User: The target is BolA, a cell division protein from Gammaproteobacteria, possibly just one domain of it, and the binder is an antibody Fv.

Target: MESDKIKEMLASALGDCDIEVDITGNKLVLRLVSDIFEGLSQVKRQKKVYAILNDMVTSGEVHAVTMYTSTPREIGR

Starting Fv: VH: QVQLVQSGSELKKPGASVKVSCKASGYTFTDHDINWVRQAPGQGLEWMGWINTIYGTPTYAQGFTGRFVFSLDTSVSTAYLQISSLKAEDTAVYYCARIAGYDPRRGIFIDGLDVWGQGTTVTVSS VL: DIQMTQSPSTLSASVGDRVTITCRASQSVYDDLAWYQQKPGKAPKLLIYKASSLQSGVPSRFSGSGSGTEFTLTISSLQPDDFATYYCQQDETPPYTFGQGTKLEIK

The predicted pose of the binder on its target:
Amino acid sequence: MESDKIKEMLASALGDCDIEVDITGNKLVLRLVSDIFEGLSQVKRQKKVYAILNDMVTSGEVHAVTMYTSTPREIGR
Amino acid sequence: QVQLVQSGSELKKPGASVKVSCKASGYTFTDHDINWVRQAPGQGLEWMGWINTIYGTPTYAQGFTGRFVFSLDTSVSTAYLQISSLKAEDTAVYYCARIAGYDPRRGIFIDGLDVWGQGTTVTVSS
Amino acid sequence: DIQMTQSPSTLSASVGDRVTITCRASQSVYDDLAWYQQKPGKAPKLLIYKASSLQSGVPSRFSGSGSGTEFTLTISSLQPDDFATYYCQQDETPPYTFGQGTKLEIK
Repeated sequence: MESDKIKEMLASALGDCDIEVDITGNKLVLRLVSDIFEGLSQVKRQKKVYAILNDMVTSGEVHAVTMYTSTPREIGR
Repeated sequence: QVQLVQSGSELKKPGASVKVSCKASGYTFTDHDINWVRQAPGQGLEWMGWINTIYGTPTYAQGFTGRFVFSLDTSVSTAYLQISSLKAEDTAVYYCARIAGYDPRRGIFIDGLDVWGQGTTVTVSS
Repeated sequence: DIQMTQSPSTLSASVGDRVTITCRASQSVYDDLAWYQQKPGKAPKLLIYKASSLQSGVPSRFSGSGSGTEFTLTISSLQPDDFATYYCQQDETPPYTFGQGTKLEIK
């Protein structure tokens, strides 16, 4: 499981998005900042990201995903 | 045990303000958005909006963009609904409810409102 | 705003009956539809999420079906505890509107 590969996958699917990836073993922490999250509940944001990662989760490559999804405005940009 | 406990019923005069509290326990408060739902006497459920519990960002239904304010105090796992300039038509039961969200144990996303407060009756009469 | 219309508004039935309640959306909500039960003086209780998924602790006599604009809640064999008001809610696009409710009464 490689950080750059995960970033590339997310960037390809989400478009204009600031992406930070932290990997510890098979656990994944994501920090995503994008206008694409505007108007979405926490669960809608999570579903959108998880759909991109689904193959990795079902294969067992990723056992746990923690994600922080925000708009630029929500974090003061 | 997962629960939302709301503040007690309020009797108010027109023009006053009220602040309803909704205290969460038994779960991580910031993992679940808090929704507010109104039910006037003898009427159905009306979605008022939600607040993002991580960033405190409220979203209001169109009819609730004025006198209604959602807020949080995450240090005590509590959401608030404040209604200013109360009118007789604000007489209702106000519920808080959480979106279930992602369940990592089952690997599923639950969009429904799985936990509800007991409701707070606000009565506005002259 | 997406309007949610339930039918019927009131339904009279007997214990043991199979009952069906319909919910129609003014535009597609895909499968982002939940069903709630509410008894007098009580908060609503989630029954069905994602159109057809049964919430934990809800009896298997409850089921949901549909997608897009038309949804149904079915109780296969009505029990005394099931006399209540039922609401659908779409959670696809804010505002997350509820249907007007269906009151299920004893015949």

Where does the antibody sit?

Advisor: It covers a helical stretch from Q42 to Y50, the preceding loop at L40 and S41, and a nearby patch at T69, S70 and E74. Target residues have no prefix, while H: and L: mark the heavy and light chains, each numbered sequentially. All structures and binding changes here are computed, with no measurement to confirm them.

User: In CDR-H2, H:T53 hydrogen-bonds to Q42. How does the H:T53→S variant bind compared with the starting design?

Advisor: It is predicted to bind about as well, so the starting design remains the current lead. Serine keeps the hydroxyl and the bond to Q42, suggesting that threonine's methyl group adds little. Elsewhere, a salt bridge between L:D32 and K47 disappears at no evident cost.

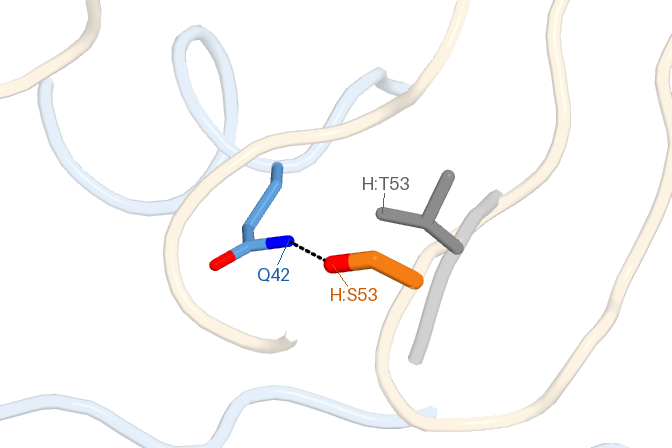
H:T53→S beside Q42, with the old side chain gray, the new one orange and target residues blue. Dashes in these pictures mark polar contacts in a single prediction; only those that persist from model to model count as bonds in the text.

User: H:R105 in CDR-H3 has no stable contact with the target, and L:Y96 in CDR-L3 only grazes S41 and K44. Does H:R105→E/L:Y96→N weaken binding?

Advisor: No, it strengthens predicted binding, and this becomes the current lead. Neither new residue makes a lasting contact, so the contacts don't explain the gain. A more negative binder may suit a site bearing K44 and K47, but neither substitution can be credited alone.

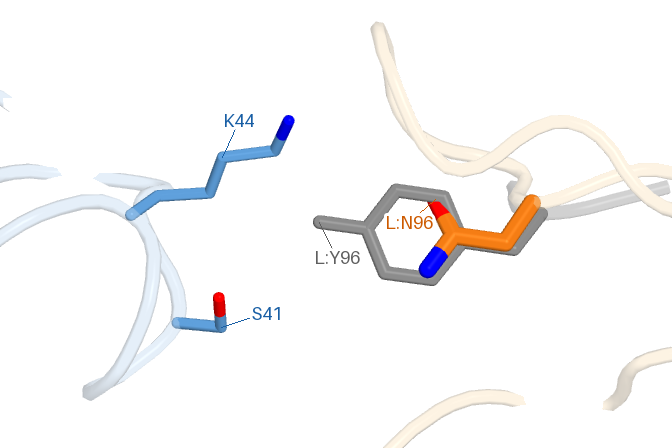
L:Y96→N with target residues S41 and K44.

User: H:D31 in CDR-H1 just brushes Q42. Does H:D31→N make this a better binder?

Advisor: No, it is predicted to be little different, and the substitution is not kept. Asparagine has the same marginal contact with Q42, so the charge at this position seems unimportant.

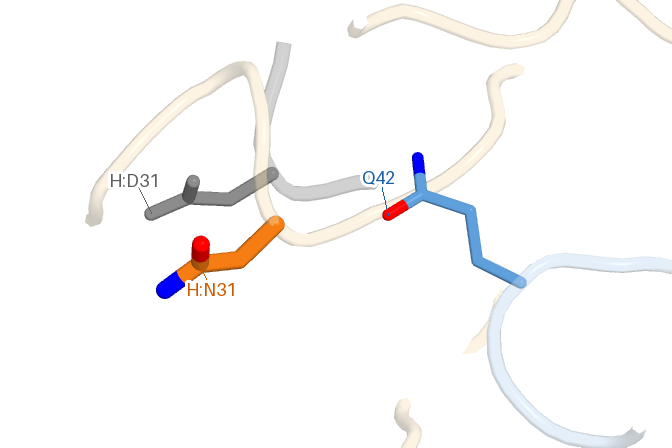
H:D31→N with target residue Q42.

User: H:I54 in CDR-H2 rests against Q42. What happens to binding with H:I54→R?

Advisor: Predicted binding improves, making this the current lead. The arginine lies against Y68 on a target strand, while H:N52 now contacts Q42. Arginine's long chain and flat, charged tip suit an aromatic ring, so the binder probably gains a new surface while keeping Q42 covered.

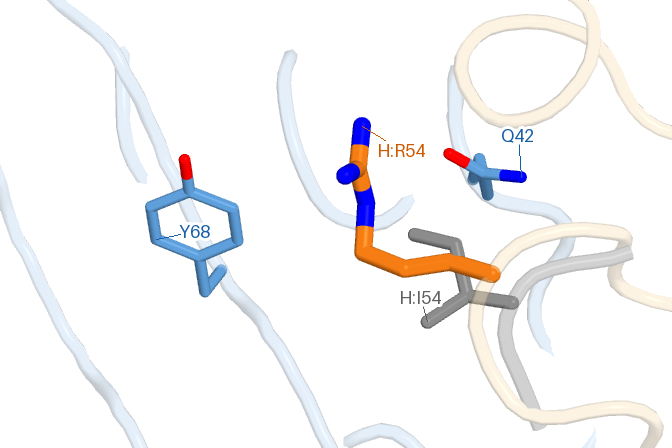
H:I54→R with target residues Q42 and Y68.

User: H:D33 in CDR-H1 sits against Q42 and hydrogen-bonds to both its backbone and its side chain. Does H:D33→N weaken or strengthen binding?

Advisor: It weakens predicted binding sharply and is dropped. The variant has no reliable modelled pose, so its contacts can't be described. Asparagine is nearly the same size, but it removes the charge and replaces an accepting oxygen with a donor group. I infer that Q42 needs the full carboxylate.

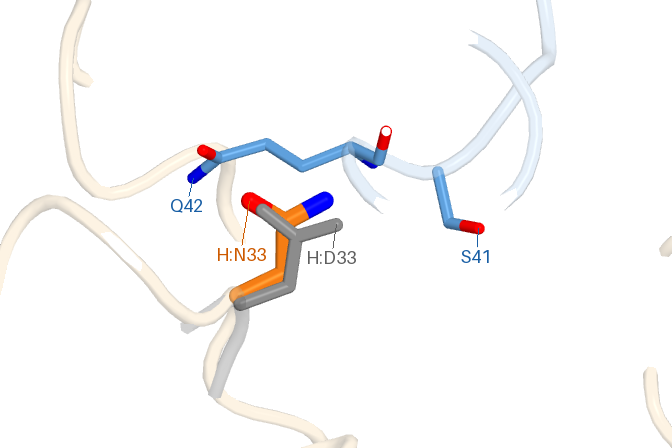
H:D33→N, laid onto the earlier design's pose, with S41 and Q42.

User: H:G107 in CDR-H3 makes no lasting contact with the target. How does the H:G107→F variant compare with the current lead?

Advisor: It is predicted to bind more tightly and takes over as the current lead. The ring settles among Y50, V57, H63, A64 and V65, and H:P104 gains a backbone-to-backbone hydrogen bond with V65. Phenylalanine probably fills a largely hydrophobic patch that glycine leaves open, anchoring the loop beside the target's strand.

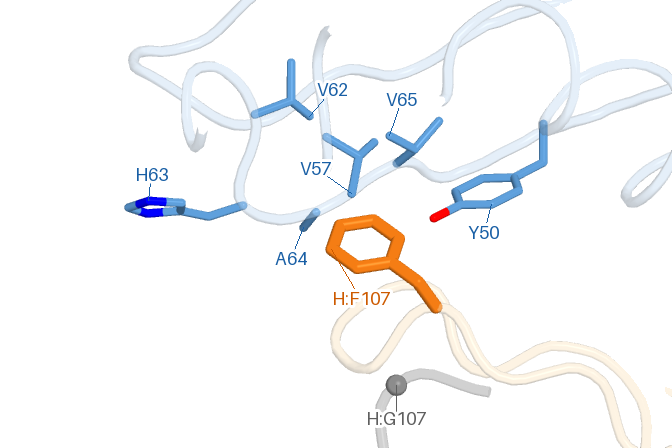
H:G107→F, with the old binder laid onto the new pose, among Y50, V57, V62, H63, A64 and V65.

User: H:N52 in CDR-H2 now lies against Q42. Does H:N52→A weaken binding?

Advisor: Yes, predicted binding falls a long way, and asparagine stays. Alanine has no stable target contact, and the hydrogen bonds from H:T30 and H:D33 to Q42 vanish too. A regained salt bridge between L:D32 and K47 doesn't compensate. The asparagine likely helps organize the whole polar cluster around Q42.

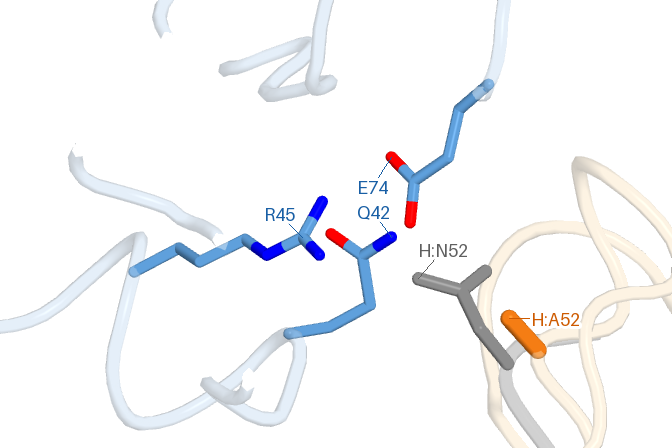
H:N52→A with target residues Q42, R45 and E74.

User: L:D91 in CDR-L3 forms a salt bridge with K44 and also hydrogen-bonds to it through its own backbone. Does L:D91→S make this a better binder?

Advisor: Yes, by prediction, and it becomes the current lead. Serine keeps the backbone bond and gives up the salt bridge. The contacts alone don't account for the gain. With other acidic residues nearby, this aspartate may cost more in repulsion and lost hydration than its bridge returns.

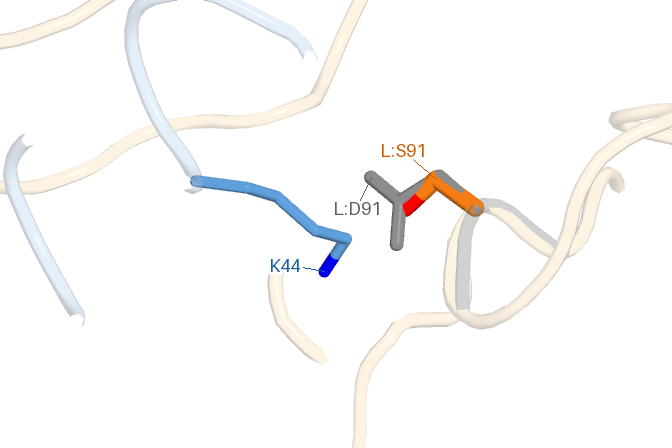
L:D91→S with target residue K44.

User: H:Y55 in CDR-H2 covers T69, S70, E74 and I75, and H:F107 occupies the patch between Y50 and V65. What happens with H:Y55→S/H:F107→G?

Advisor: Predicted binding deteriorates, so the current lead stands. Serine hydrogen-bonds to E74 but loses the tyrosine's other neighbors. Glycine only skims Y50, and although H:Y102 now reaches that residue, the bond between H:P104 and V65 goes. Removing both rings probably uncovers too much surface. Since this undoes an earlier gain at H:107, the cost of losing H:Y55 itself is unclear.

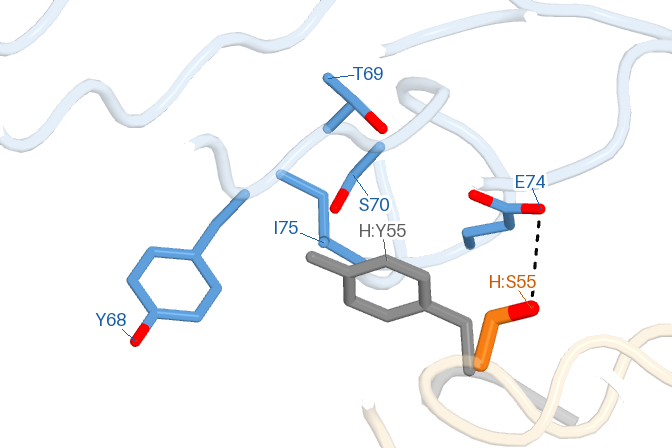
H:Y55→S with target residues Y68, T69, S70, E74 and I75.

User: Take H:F107 alone, with its ring among Y50, V57, H63, A64 and V65. Does H:F107→K weaken or strengthen binding?

Advisor: It weakens it in the prediction, and phenylalanine stays. Lysine makes only glancing contact with Y50 and V57. H:Y102 also loses its hold on Q46 and V65, though H:I99 picks up V43. Taken with glycine, this suggests that the patch wants broad nonpolar bulk, which a flexible, charged chain can't supply.

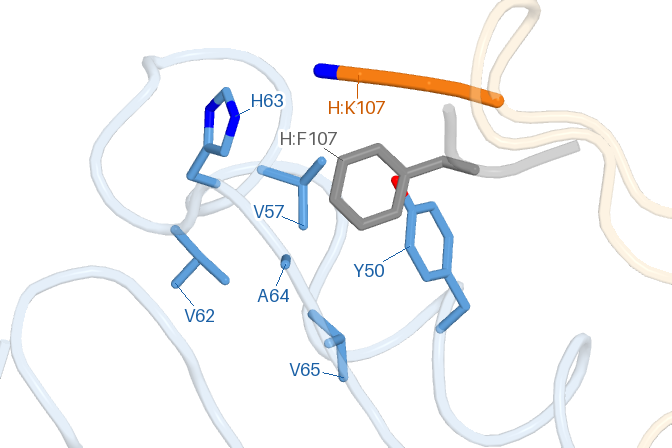
H:F107→K with target residues Y50, V57, V62, H63, A64 and V65.

User: L:E92 in CDR-L3 forms a salt bridge with K44. How does the L:E92→D variant bind relative to the current lead?

Advisor: Its expected binding is about the same, so glutamate is retained. The shorter aspartate hardly reaches K44. That bridge appears dispensable, at least while the negative charge remains nearby.

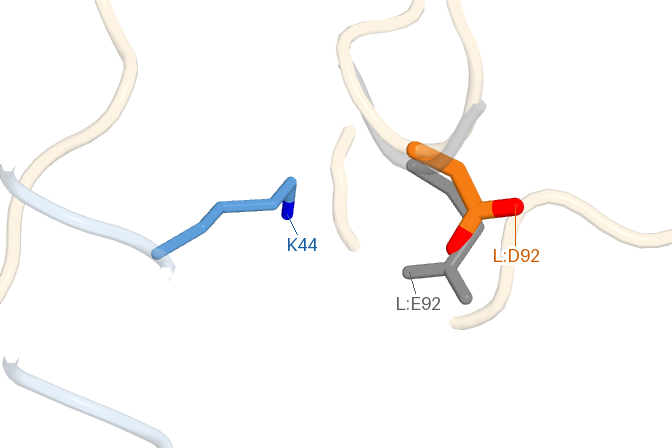
L:E92→D with target residue K44.

User: H:Y102 in CDR-H3 lies against Q46, V65 and M67 and hydrogen-bonds to the V65 backbone. L:S91 has its backbone bond to K44. Does H:Y102→D/L:S91→R weaken binding?

Advisor: Yes, the modelled binding is weaker, and neither substitution is kept. Aspartate retains only Q46. Arginine preserves the backbone bond, but the L:E92 bridge to K44 and the H:N52 contact with Q42 are lost, while H:I99 and H:D111 gain contact with V43. Losing the ring and placing a positive charge beside K44 could each hurt, and this variant can't separate them.

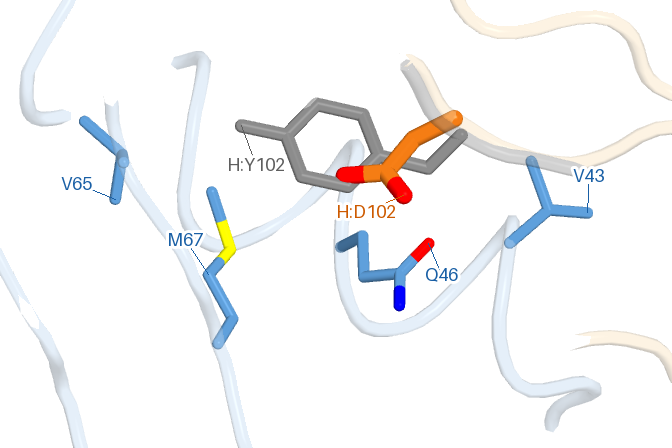
H:Y102→D with target residues V43, Q46, V65 and M67.

User: H:F109 in CDR-H3 lies along the helix, against V43, Q46, K47 and Y50. Does H:F109→Y make this a better binder?

Advisor: No, it is predicted to be a much worse one, and it is discarded. Tyrosine touches the same residues, and H:D111 and L:D32 even gain salt bridges to K47. However, H:Y102 loses Q46 and V65, including its hydrogen bond. The added hydroxyl may fit poorly in this snug space and displace the neighboring ring.

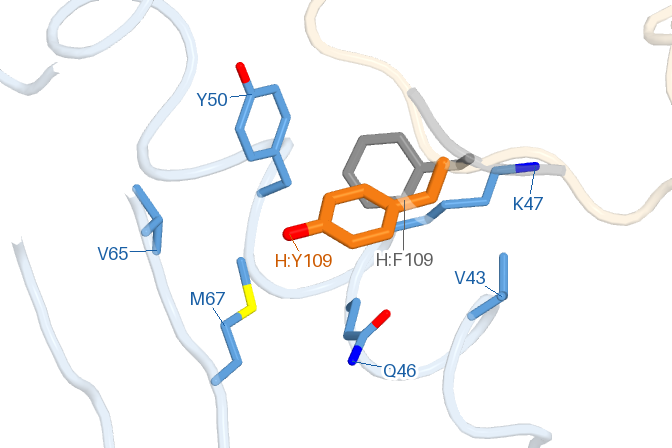
H:F109→Y with target residues V43, Q46, K47, Y50, V65 and M67.

User: H:R54 leans on Y68, and H:Y102 contacts Q46, V65 and M67. What happens to binding with H:R54→Q/H:Y102→E?

Advisor: Predicted binding deteriorates greatly, leaving the current lead in place. Glutamine only brushes Q42, Y68 and T69, while glutamate keeps Q46 but loses V65 and M67. Both positions loosen their hold on the target's strand, which may explain the drop. An acid seems a poor match for those nonpolar side chains, but the blame can't be apportioned.

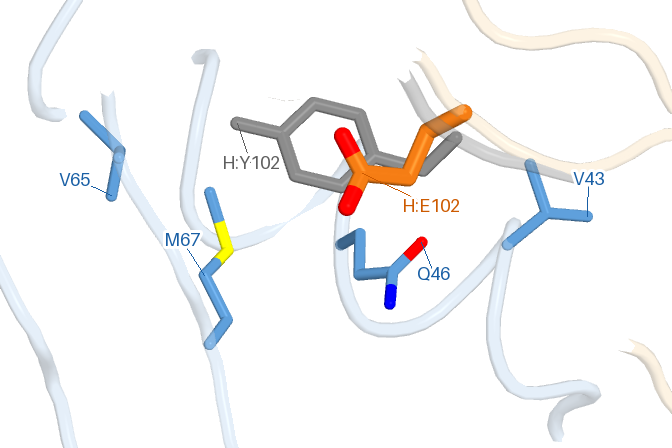
H:Y102→E with target residues V43, Q46, V65 and M67.

User: Back at H:D33, which hydrogen-bonds to the backbone and side chain of Q42, does H:D33→L weaken or strengthen binding?

Advisor: It weakens expected binding severely and is not adopted. Again, no dependable pose emerges. Leucine is branched like aspartate, but its side chain cannot hydrogen-bond. Together with asparagine, it suggests that similar shape is no substitute for the carboxylate.

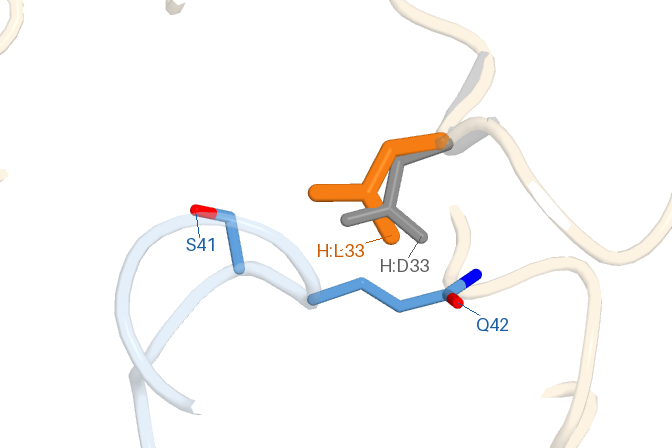
H:D33→L, laid onto the earlier design's pose, with S41 and Q42.

User: Which design comes out best overall?

Advisor: The one carrying H:I54→R/H:R105→E/H:G107→F/L:D91→S/L:Y96→N. It is predicted to bind far better than the start, and its interface is modelled with confidence.

Final Fv: VH: QVQLVQSGSELKKPGASVKVSCKASGYTFTDHDINWVRQAPGQGLEWMGWINTRYGTPTYAQGFTGRFVFSLDTSVSTAYLQISSLKAEDTAVYYCARIAGYDPERFIFIDGLDVWGQGTTVTVSS VL: DIQMTQSPSTLSASVGDRVTITCRASQSVYDDLAWYQQKPGKAPKLLIYKASSLQSGVPSRFSGSGSGTEFTLTISSLQPDDFATYYCQQSETPPNTFGQGTKLEIK

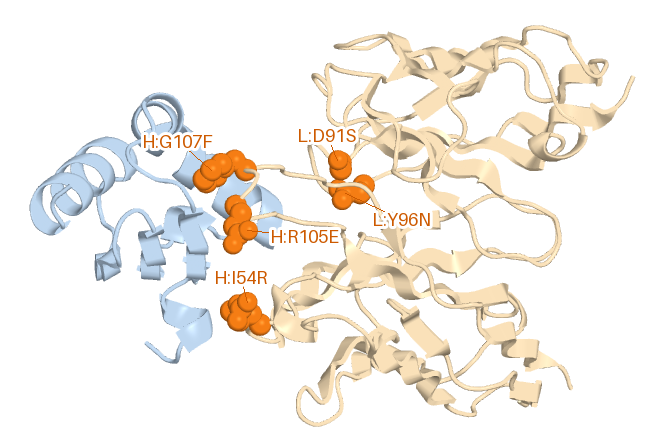
The whole final complex, with the target pale blue, the binder pale orange and side chains that differ from the start as orange spheres.

User: What does this target want from a binder?

Advisor: The predictions favor a precise polar cluster around Q42, with aspartate at H:33, asparagine at H:52, a backbone bond from H:T30, and threonine or serine at H:53. Beside it, arginine at H:54 suits Y68.

They also favor aromatic rings in CDR-H3: phenylalanine at H:107 for the patch between Y50 and V65, and phenylalanine at H:109 against the helix. Tyrosines at H:102 and H:55 look worth keeping, though neither is changed in isolation. Near K44, serine at L:91 is preferred to aspartate, and either acid serves at L:92.

The changes to avoid, by these predictions, are neutralizing H:D33, trimming H:N52, putting lysine or glycine at H:107, and adding a hydroxyl to H:F109. Extra salt bridges to K47 do not appear to make up for disturbing the Q42 cluster or the rings.